# Substitutions in a minibinder against a GNAT family N-acetyltransferase

The target is a GNAT family N-acetyltransferase from Streptosporangiaceae.

Target sequence: MRRVVCNGERLGLRDVTEADVTALHTIYSHPAAVQHAPFAPRSLQEVTGLVEEAMEAAAAEPRRLYVLAVVDAGRRDVIGVARLRIEADLPHSAEIGFGLHPDQWGRGIGTDLVRLLLSFGFKQLGLHRIWGARSPANLPAQLAMLTAGMVEEGRIRHHLHTPNGWRDSIVHSAIEGEWTER

Starting binder: MTYEEFKEKFIAFLARHGEVEEFNGELKTVDEWTDEEVEMMVSEFWDYFTKDGKFDDEKWERWKKETEQ

Co-folded model of the target and the binder:
């Protein structure tokens, strides 16, 4: 699998590199951006490690983990992060996750990001099913996934262990052939 | 339904049925949101429920049912 390049009207996706660590740290360290994440705001060292792991995963054959910088289409600034993980025993199915810098909220960019991830997974990776999980309280993520055309599928009880205990997740999904880019 | 009627009903629904979780900092109930946060969220959901200038009551009722579980 060659380097990821995937472009929409307002956003692009590409593989993360070491040059992205500072910009990604501004997102991962932001309390608002990670308020629904099952982890605490991350240090620069932790983000550096995440990028190194992502670059190692990008070199794997077969590649199963895509950690992507979300870039503005015009200036190419890093404005977010996206993740797609192909399931080990279900090679036509993948889980997505995403986050945007808070300065990008309220502009419909989250919906564009989900659409671009779905298009990437279905068209470039040949996946059949793509799903994402959110905190029940994460209304912005709910809206982005619903507006992008994903179906709210169900609730996973005590899905994730967090510092405050076990958290449920709400699953959204999209199926190739049923999903449209619009 | 008008935008102002929707805003009132949407905020009331979240006050009664919205989930709040604390993970990485302070999560707020809807009554703790700033005016800017309220307007951003309300306007985005309004656009989701409105097509060609017309509010979709069935979509709104379905969303409420799914969200309150």
């Amino acid at each position: 699998m060659r380097r990821v390049v995937c472009n929409g009207e307002r956003l692009g996706l590409r593989d993360v590199t070491e040059a992205d660590v500072t910009a990604l740290h501004t997102i991962y360290s932001h309390p608002a951006a990670v308020q629904h994440a099952p982890f605490a705001p991350r240090s620069l060292q932790e983000v550096t490690g995440l990028v190194e792991e992502a670059m190692e995963a990008a070199a794997a054959e077969p590649r199963r983990l895509y950690v992507l910088a979300v870039v503005d289409a015009g200036r190419r600034d890093v404005i977010g992060v996206a993740r797609l993980r192909i399931e080990a025993d279900l090679p036509h199915s993948a889980e997505i996750g995403f986050g945007l810098h808070p300065d990008q909220w309220g502009r419909g960019i989250g919906t564009d990001l989900v659409r671009l991830l779905l298009s990437f997974g279905f068209k470039q990776l040949g996946l059949h099913r793509i799903w994402g999980a959110r905190s029940p309280a994460n209304l912005p993520a709910q809206l982005a996934m619903l507006t992008a055309g994903m179906v709210e599928e169900g609730r996973i009880r005590h899905h994730l262990h967090t510092p405050n205990g076990w958290r449920d997740s709400i699953v959204h999904s999209a199926i190739e052939g049923e999903w449209t880019e619009r | 339904m008008t935008y102002e009627e929707f805003k009132e009903k949407f905020i009331a629904f979240l006050a009664r049925h919205g989930e709040v979780e604390e993970f990485n900092g302070e999560l707020k109930t809807v009554d703790e949101w700033t005016d800017e946060e309220v307007e951003m969220m309300v306007s985005e959901f309004w656009d989701y429920f409105t097509k060609d200038g017309k509010f979709d009551d069935e979509k709104w009722e379905r969303w409420k049912k799914e969200t309150e579980q």

All structures and binding effects described here are computed predictions, not measurements.

## Design 1

Q: Do E to M at position 19, F to T at position 23 and Y to L at position 48 together improve, impair or maintain the starting binder's predicted binding?

A: They likely impair it severely, leaving no reliable pose. In the starting binder, E19 forms a salt bridge with target R155, F23 grazes target Q35, and Y48, in helix 2, lies against target L143, L146 and T147. A charge and two aromatic rings go at once, so no single loss can be blamed. The starting binder remains the incumbent.

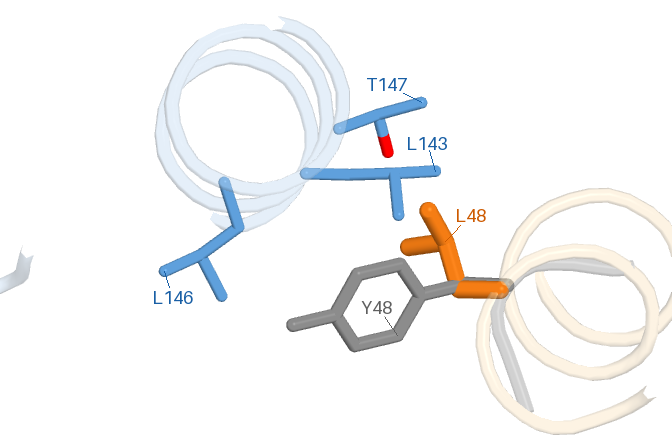
Y to L at position 48, laid onto the earlier pose near target L143, L146 and T147, with the old side chain gray, the new one orange and target residues blue. Here and below, any dashes link polar atoms that lie close in one sampled model; the text goes by what most predictions agree on, which may be fewer bonds.

## Design 2

Q: Is predicted binding lower or higher after E to V at position 21?

A: Lower, so the incumbent stays. This binder loop residue only brushes target S135 and A137 as glutamate, whereas valine rests against target L139. The new hydrophobic contact does not explain the decline, though a longer, polar side chain may suit this position better.

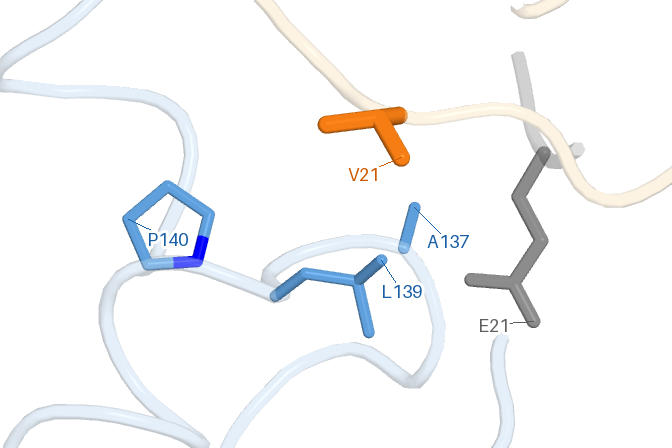
E to V at position 21, with the old binder laid onto the new pose near target A137, L139 and P140.

## Design 3

Q: With Y to Q at position 48 and W to N at position 63, is the variant a poorer binder than the incumbent?

A: Yes, it is predicted to be far poorer, has no dependable pose and is dropped. Binder Y48 covers target L143, L146 and T147, while W63, in helix 3, leans on target Q142 and hydrogen-bonds to it. Small amides can still form hydrogen bonds, but probably cannot replace the rings' broad surfaces.

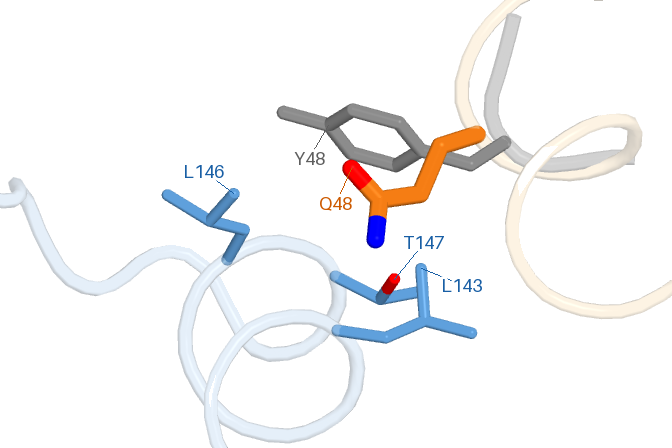
Y to Q at position 48, laid onto the earlier pose beside target L143, L146 and T147.

## Design 4

Q: Which is expected to bind more strongly, the incumbent or a variant with W to F at position 33 and E to L at position 44?

A: The incumbent, which keeps its place. Binder position 33 loses its faint touch on target L139. In helix 2, L44 retains the contact with target L143 but cannot make glutamate's hydrogen bond to the backbone of target G106. The pose also shifts, and either substitution could be responsible.

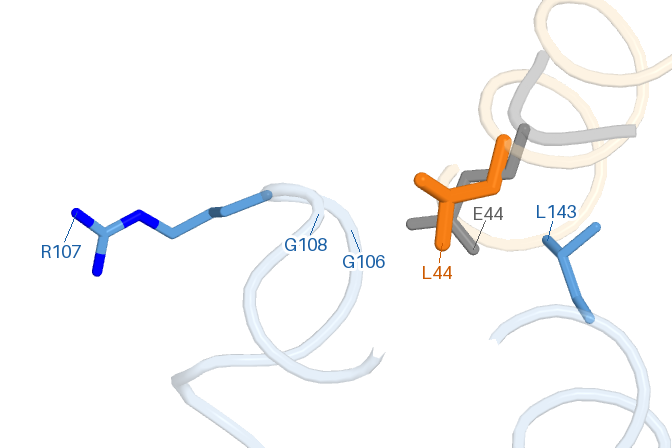
E to L at position 44, near target G106, R107, G108 and L143.

## Design 5

Q: Is it true that L to M at position 27 with Y to M at position 48 would impair recognition of the target?

A: True; predicted recognition falls sharply, no trustworthy pose emerges, and the incumbent stands. Binder L27 has no stable target contact to lose, so suspicion falls on position 48, although it is not isolated. Flexible methionine may cover target L143, L146 and T147 less well than a flat ring.

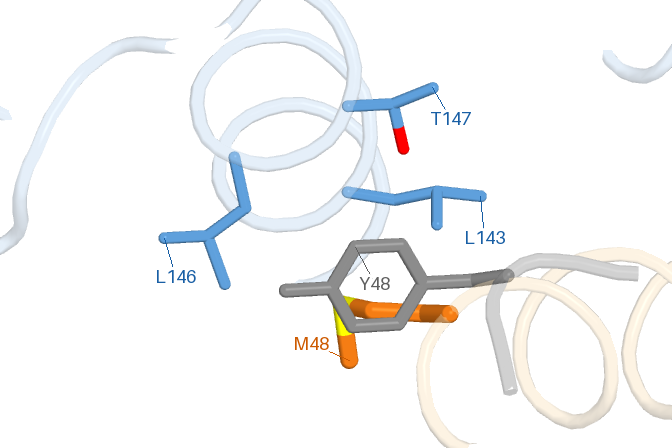
Y to M at position 48, beside target L143, L146 and T147.

## Design 6

Q: Does E to M at position 19, alone, improve, impair or maintain predicted binding?

A: It likely impairs it severely, with no credible pose, and is discarded. Binder E19 sits in a loop against target P136 and pairs with target R155. Methionine has similar length but no charge, which suggests the salt bridge helps hold this binder in place. This substitution could by itself account for design 1.

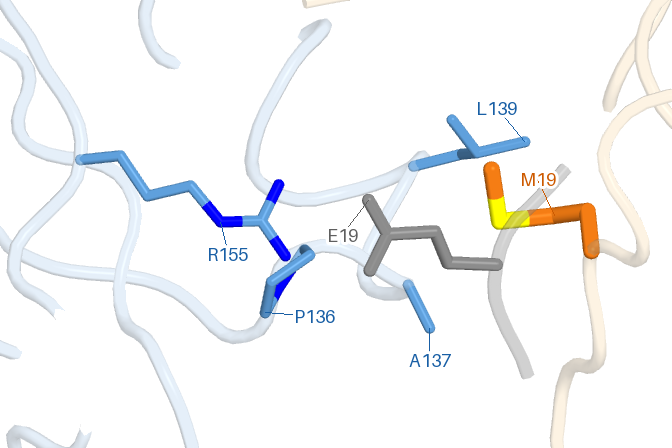
E to M at position 19, laid onto the earlier pose near target P136, A137, L139 and R155.

## Design 7

Q: After E to P at position 22, is binding predicted to be lower or higher?

A: Higher, and this design becomes the incumbent. The loop residue itself scarcely meets the target, skimming N164 before and P140 afterward. The gains come from its neighbours: binder F23 now lies against target W105 and L143, and binder N24 hydrogen-bonds to the backbone of target P102. Replacing glutamate apparently lets the loop settle differently.

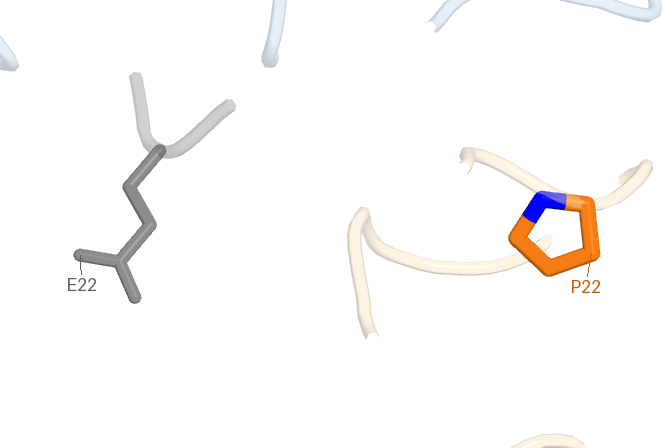
E to P at position 22, with the old binder laid onto the new pose and no target residue close enough to draw.

## Design 8

Q: Does P to L at position 22 make a poorer binder than the incumbent?

A: No, the two are predicted to be about equivalent, and proline stays. Leucine likewise just grazes target P140. Binder F23, N24 and M41 lose contacts with target L143, P102 and P140, respectively, at no evident cost. The previous gain therefore seems to require neither proline's rigidity nor those particular contacts.

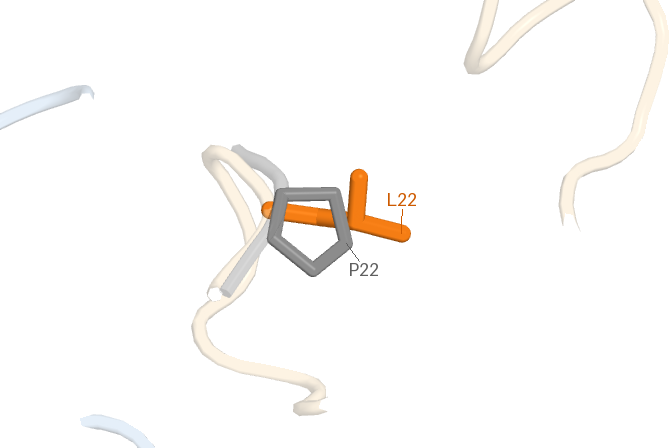
P to L at position 22, with no target residue near enough to draw.

## Design 9

Q: Rank the incumbent against a variant with A to K at position 15, E to D at position 44 and T to N at position 67: which should bind more strongly?

A: The incumbent, by a wide predicted margin, so it is retained. Binder position 15, in helix 1, has no lasting target contact either way. The shorter D44 keeps a hydrogen bond to the backbone of target R107 but no longer rests on target G106, while N67 preserves a hydrogen bond to target Q142. Binder F23 and W63 also lose packing against target L143 and Q142. Looser packing may matter, but its source is unresolved.

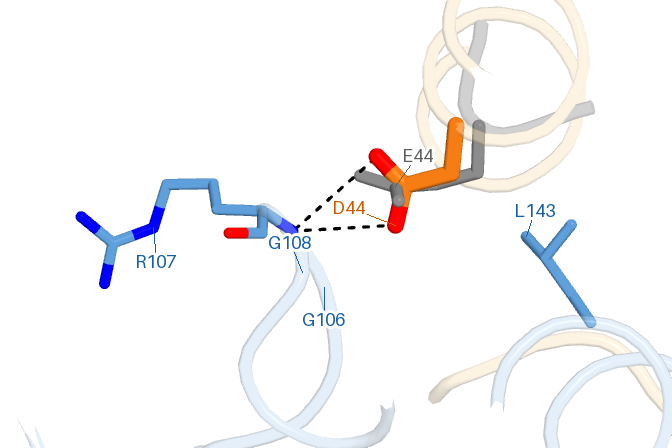
E to D at position 44, near target G106, R107, G108 and L143.

## Design 10

Q: M to V at position 40 with W to A at position 63 would impair recognition. True?

A: True; modelled recognition drops steeply, without a reliable pose, and the pair is rejected. Binder M40, in helix 2, only brushes target W105 and G106. Alanine at position 63 gives up both the ring and the hydrogen bond that engage target Q142, making it the likelier culprit.

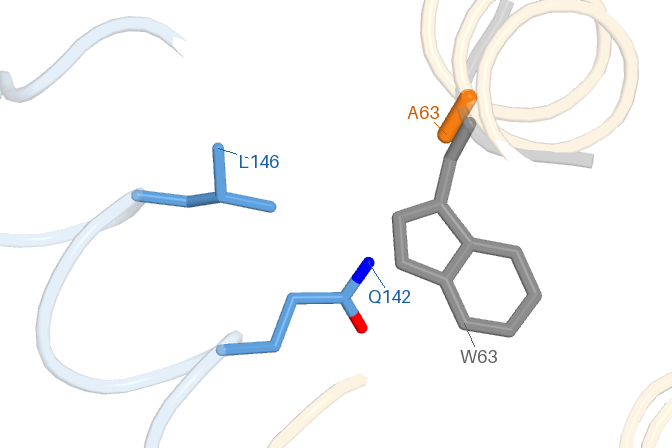
W to A at position 63, laid onto the earlier pose beside target Q142 and L146.

## Design 11

Q: Is Y to W at position 48 expected to improve, impair or maintain binding?

A: It likely impairs it greatly, so tyrosine stays. Tryptophan still contacts target L143, L146 and T147, yet binder E21 loses its packing on target N138, and binder N24 its hydrogen bond to target P102. The larger ring may disturb how the whole binder sits; aromatic character alone appears insufficient.

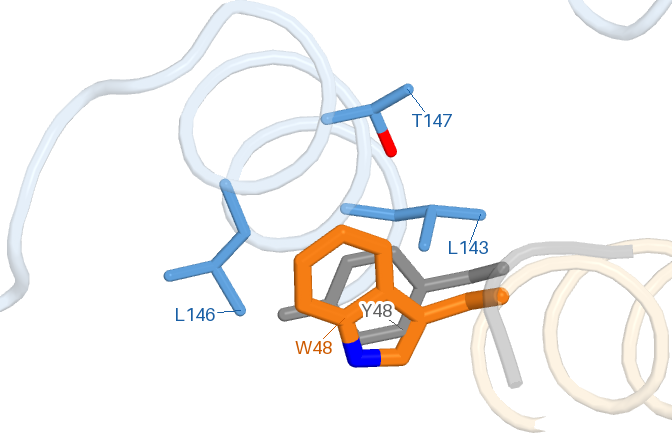
Y to W at position 48, against target L143, L146 and T147.

## Design 12

Q: Is computed binding lower or higher after L to I at position 27 and Q to L at position 69?

A: Neither; it is essentially the same, and the incumbent holds. Binder I27 keeps its backbone hydrogen bond to target Q35 and adds packing there. Terminal position 69 trades a hydrogen bond with target R155 for contact with target L139, while binder E68 picks up a salt bridge to R155. These exchanges may roughly cancel.

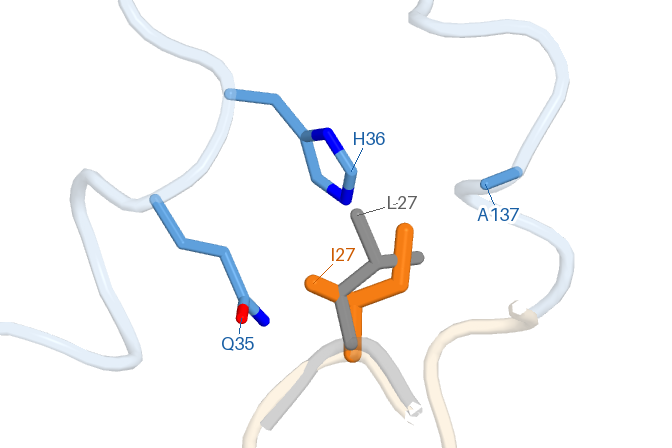
L to I at position 27, near target Q35, H36 and A137.

## Design 13

Q: Is the variant with P to Y at position 22 and F to E at position 45 a poorer binder than the incumbent?

A: Yes, far poorer in the prediction, with no convincing pose, and it is set aside. Binder P22 hardly reaches target P140, but F45, in helix 2, sits on target L139 and L143. Placing a charge against two leucines is probably costly, though the tyrosine may also contribute.

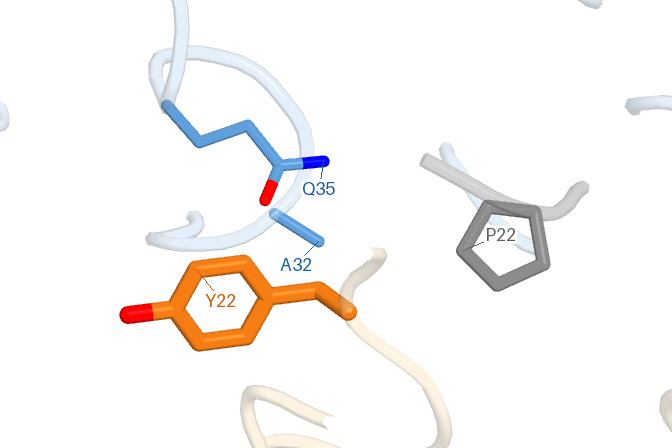
P to Y at position 22, laid onto the earlier pose near target A32 and Q35.

## Design 14

Q: Which is predicted to bind more strongly, the incumbent or a variant with F to W at position 45 and E to L at position 66?

A: The variant appears stronger and becomes the incumbent. Binder W45 keeps target L139 and L143 and extends to target Q142. In helix 3, binder E66 lies near the like-charged target E152, whereas neutral L66 packs against it. Wider coverage and relief of repulsion are both plausible, and they cannot be separated here.

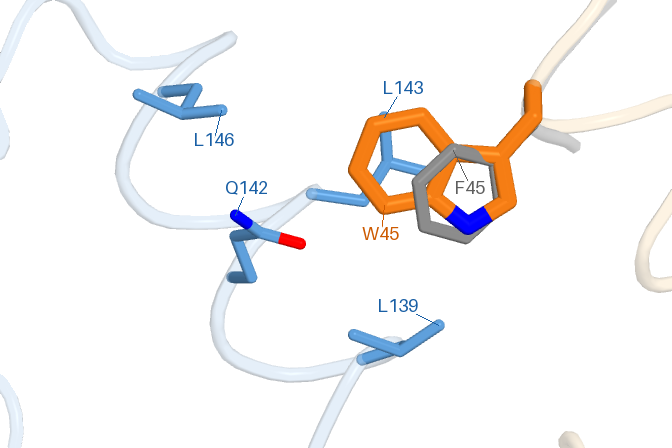
F to W at position 45, among target L139, Q142, L143 and L146.

## Design 15

Q: Would V to F at position 20, E to Q at position 21 and T to N at position 67 together impair recognition?

A: No; predicted recognition improves, and all three enter the incumbent. Binder F20 reaches target A137 as well as L139. Q21 keeps glutamate's packing on target Q35, H36 and N138 and its backbone pairing with A137, but hydrogen-bonds to H36 and N138 instead of Q35 and H36. Its amide can both donate and accept hydrogen bonds, which may suit this polar patch. N67 loses the hydrogen bond to target Q142, so the loop pair seems the likelier source of the gain.

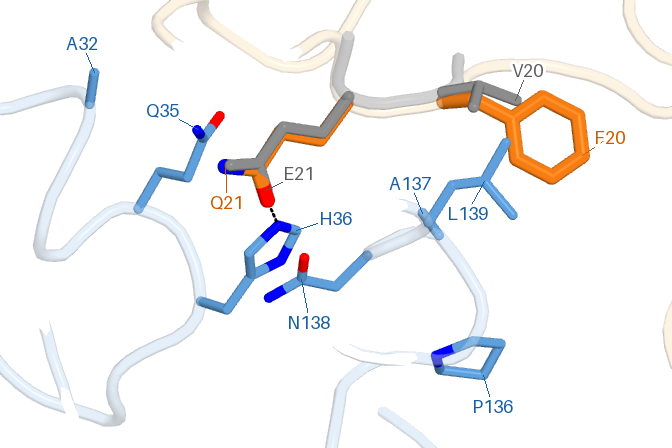
E to Q at position 21 and V to F at position 20, near target Q35, H36, A137, N138 and L139.

## Design 16

Q: Do N to M at position 24, W to F at position 45 and W to L at position 63 improve, impair or maintain modelled binding?

A: They likely impair it heavily, and none is kept. Binder M24 retains target W105 but loses P102, and F45 touches the same residues as tryptophan. L63 cannot hydrogen-bond to target Q142 and only skims it. Binder Q21, F23 and G25 also lose contacts. Every replacement of W63 so far accompanies a large decline, although none is tested alone.

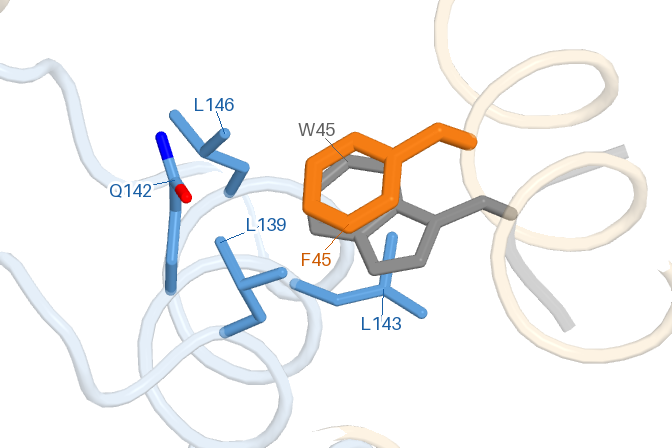
W to F at position 45, beside target L139, Q142, L143 and L146.

## Design 17

Q: Does E to R at position 44 leave predicted binding lower or higher?

A: Neither; it is about the same, so glutamate remains. Binder E44 hydrogen-bonds to the backbone of target R107, whereas arginine bonds to that of G106 and lies against L143. Given the leucine and aspartate designs, reach and hydrogen bonding may matter more here than the sign of the charge.

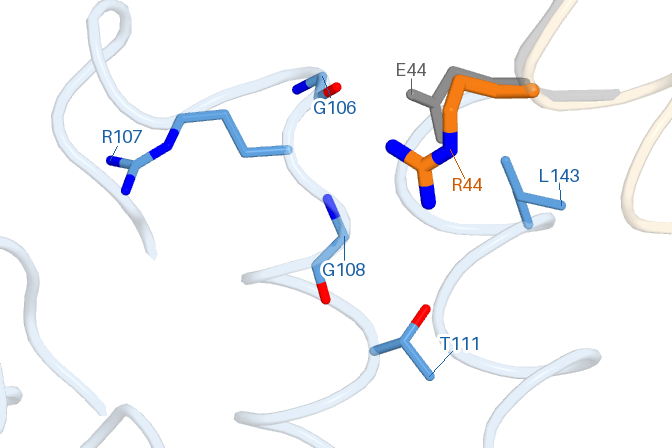
E to R at position 44, near target G106, R107, G108, T111 and L143.

## Design 18

Q: Does E to S at position 26 give a poorer binder than the incumbent?

A: No, an equivalent one by prediction, and the incumbent is unchanged. Binder E26 rests on target A32, while the shorter serine just brushes target Q35. This loop contact appears dispensable.

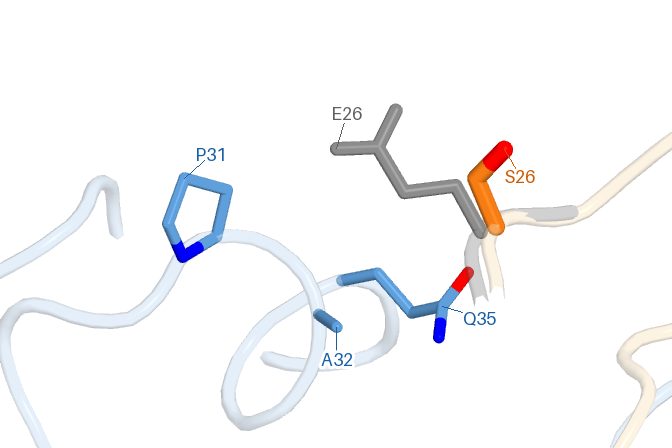
E to S at position 26, near target P31, A32 and Q35.

## What the target wants

Design 15 is the overall best, with a confidently modelled interface and predicted binding far better than the start. It carries the binder substitutions F20, Q21, P22, W45, L66 and N67.

Final binder: MTYEEFKEKFIAFLARHGEFQPFNGELKTVDEWTDEEVEMMVSEWWDYFTKDGKFDDEKWERWKKLNEQ

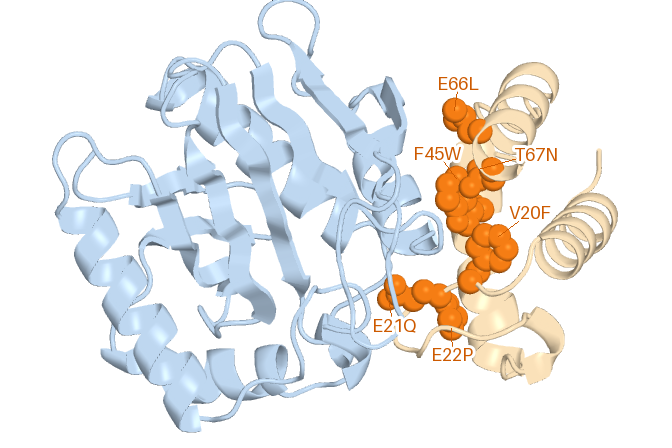
The final complex, with the target pale blue, the binder pale orange and side chains that differ from the start as orange spheres.

The predictions favor hydrophobic coverage of the target helix bearing L139, L143 and L146. Binder L14, F20, M41 and W45 gather around target L139, while Y48 covers L143, L146 and T147. Position 45 suits a large aromatic, but position 48 favors tyrosine specifically, even over tryptophan.

Around that patch, the predictions favor binder W63 bonding to target Q142, an uncharged residue at position 66 beside target E152, and a long polar side chain at position 44. In the loop, they favor Q21 against target H36 and N138, proline or leucine at position 22, and F23 and N24 beside target W105. Positions 26, 27 and 69 look more tolerant.

They argue against replacing Y48 or W63, valine at position 21 and, less certainly, a charge at position 45. Removing the acid at position 19 is also predicted to be very costly in the starting binder, although its salt bridge is not among the final design's main contacts.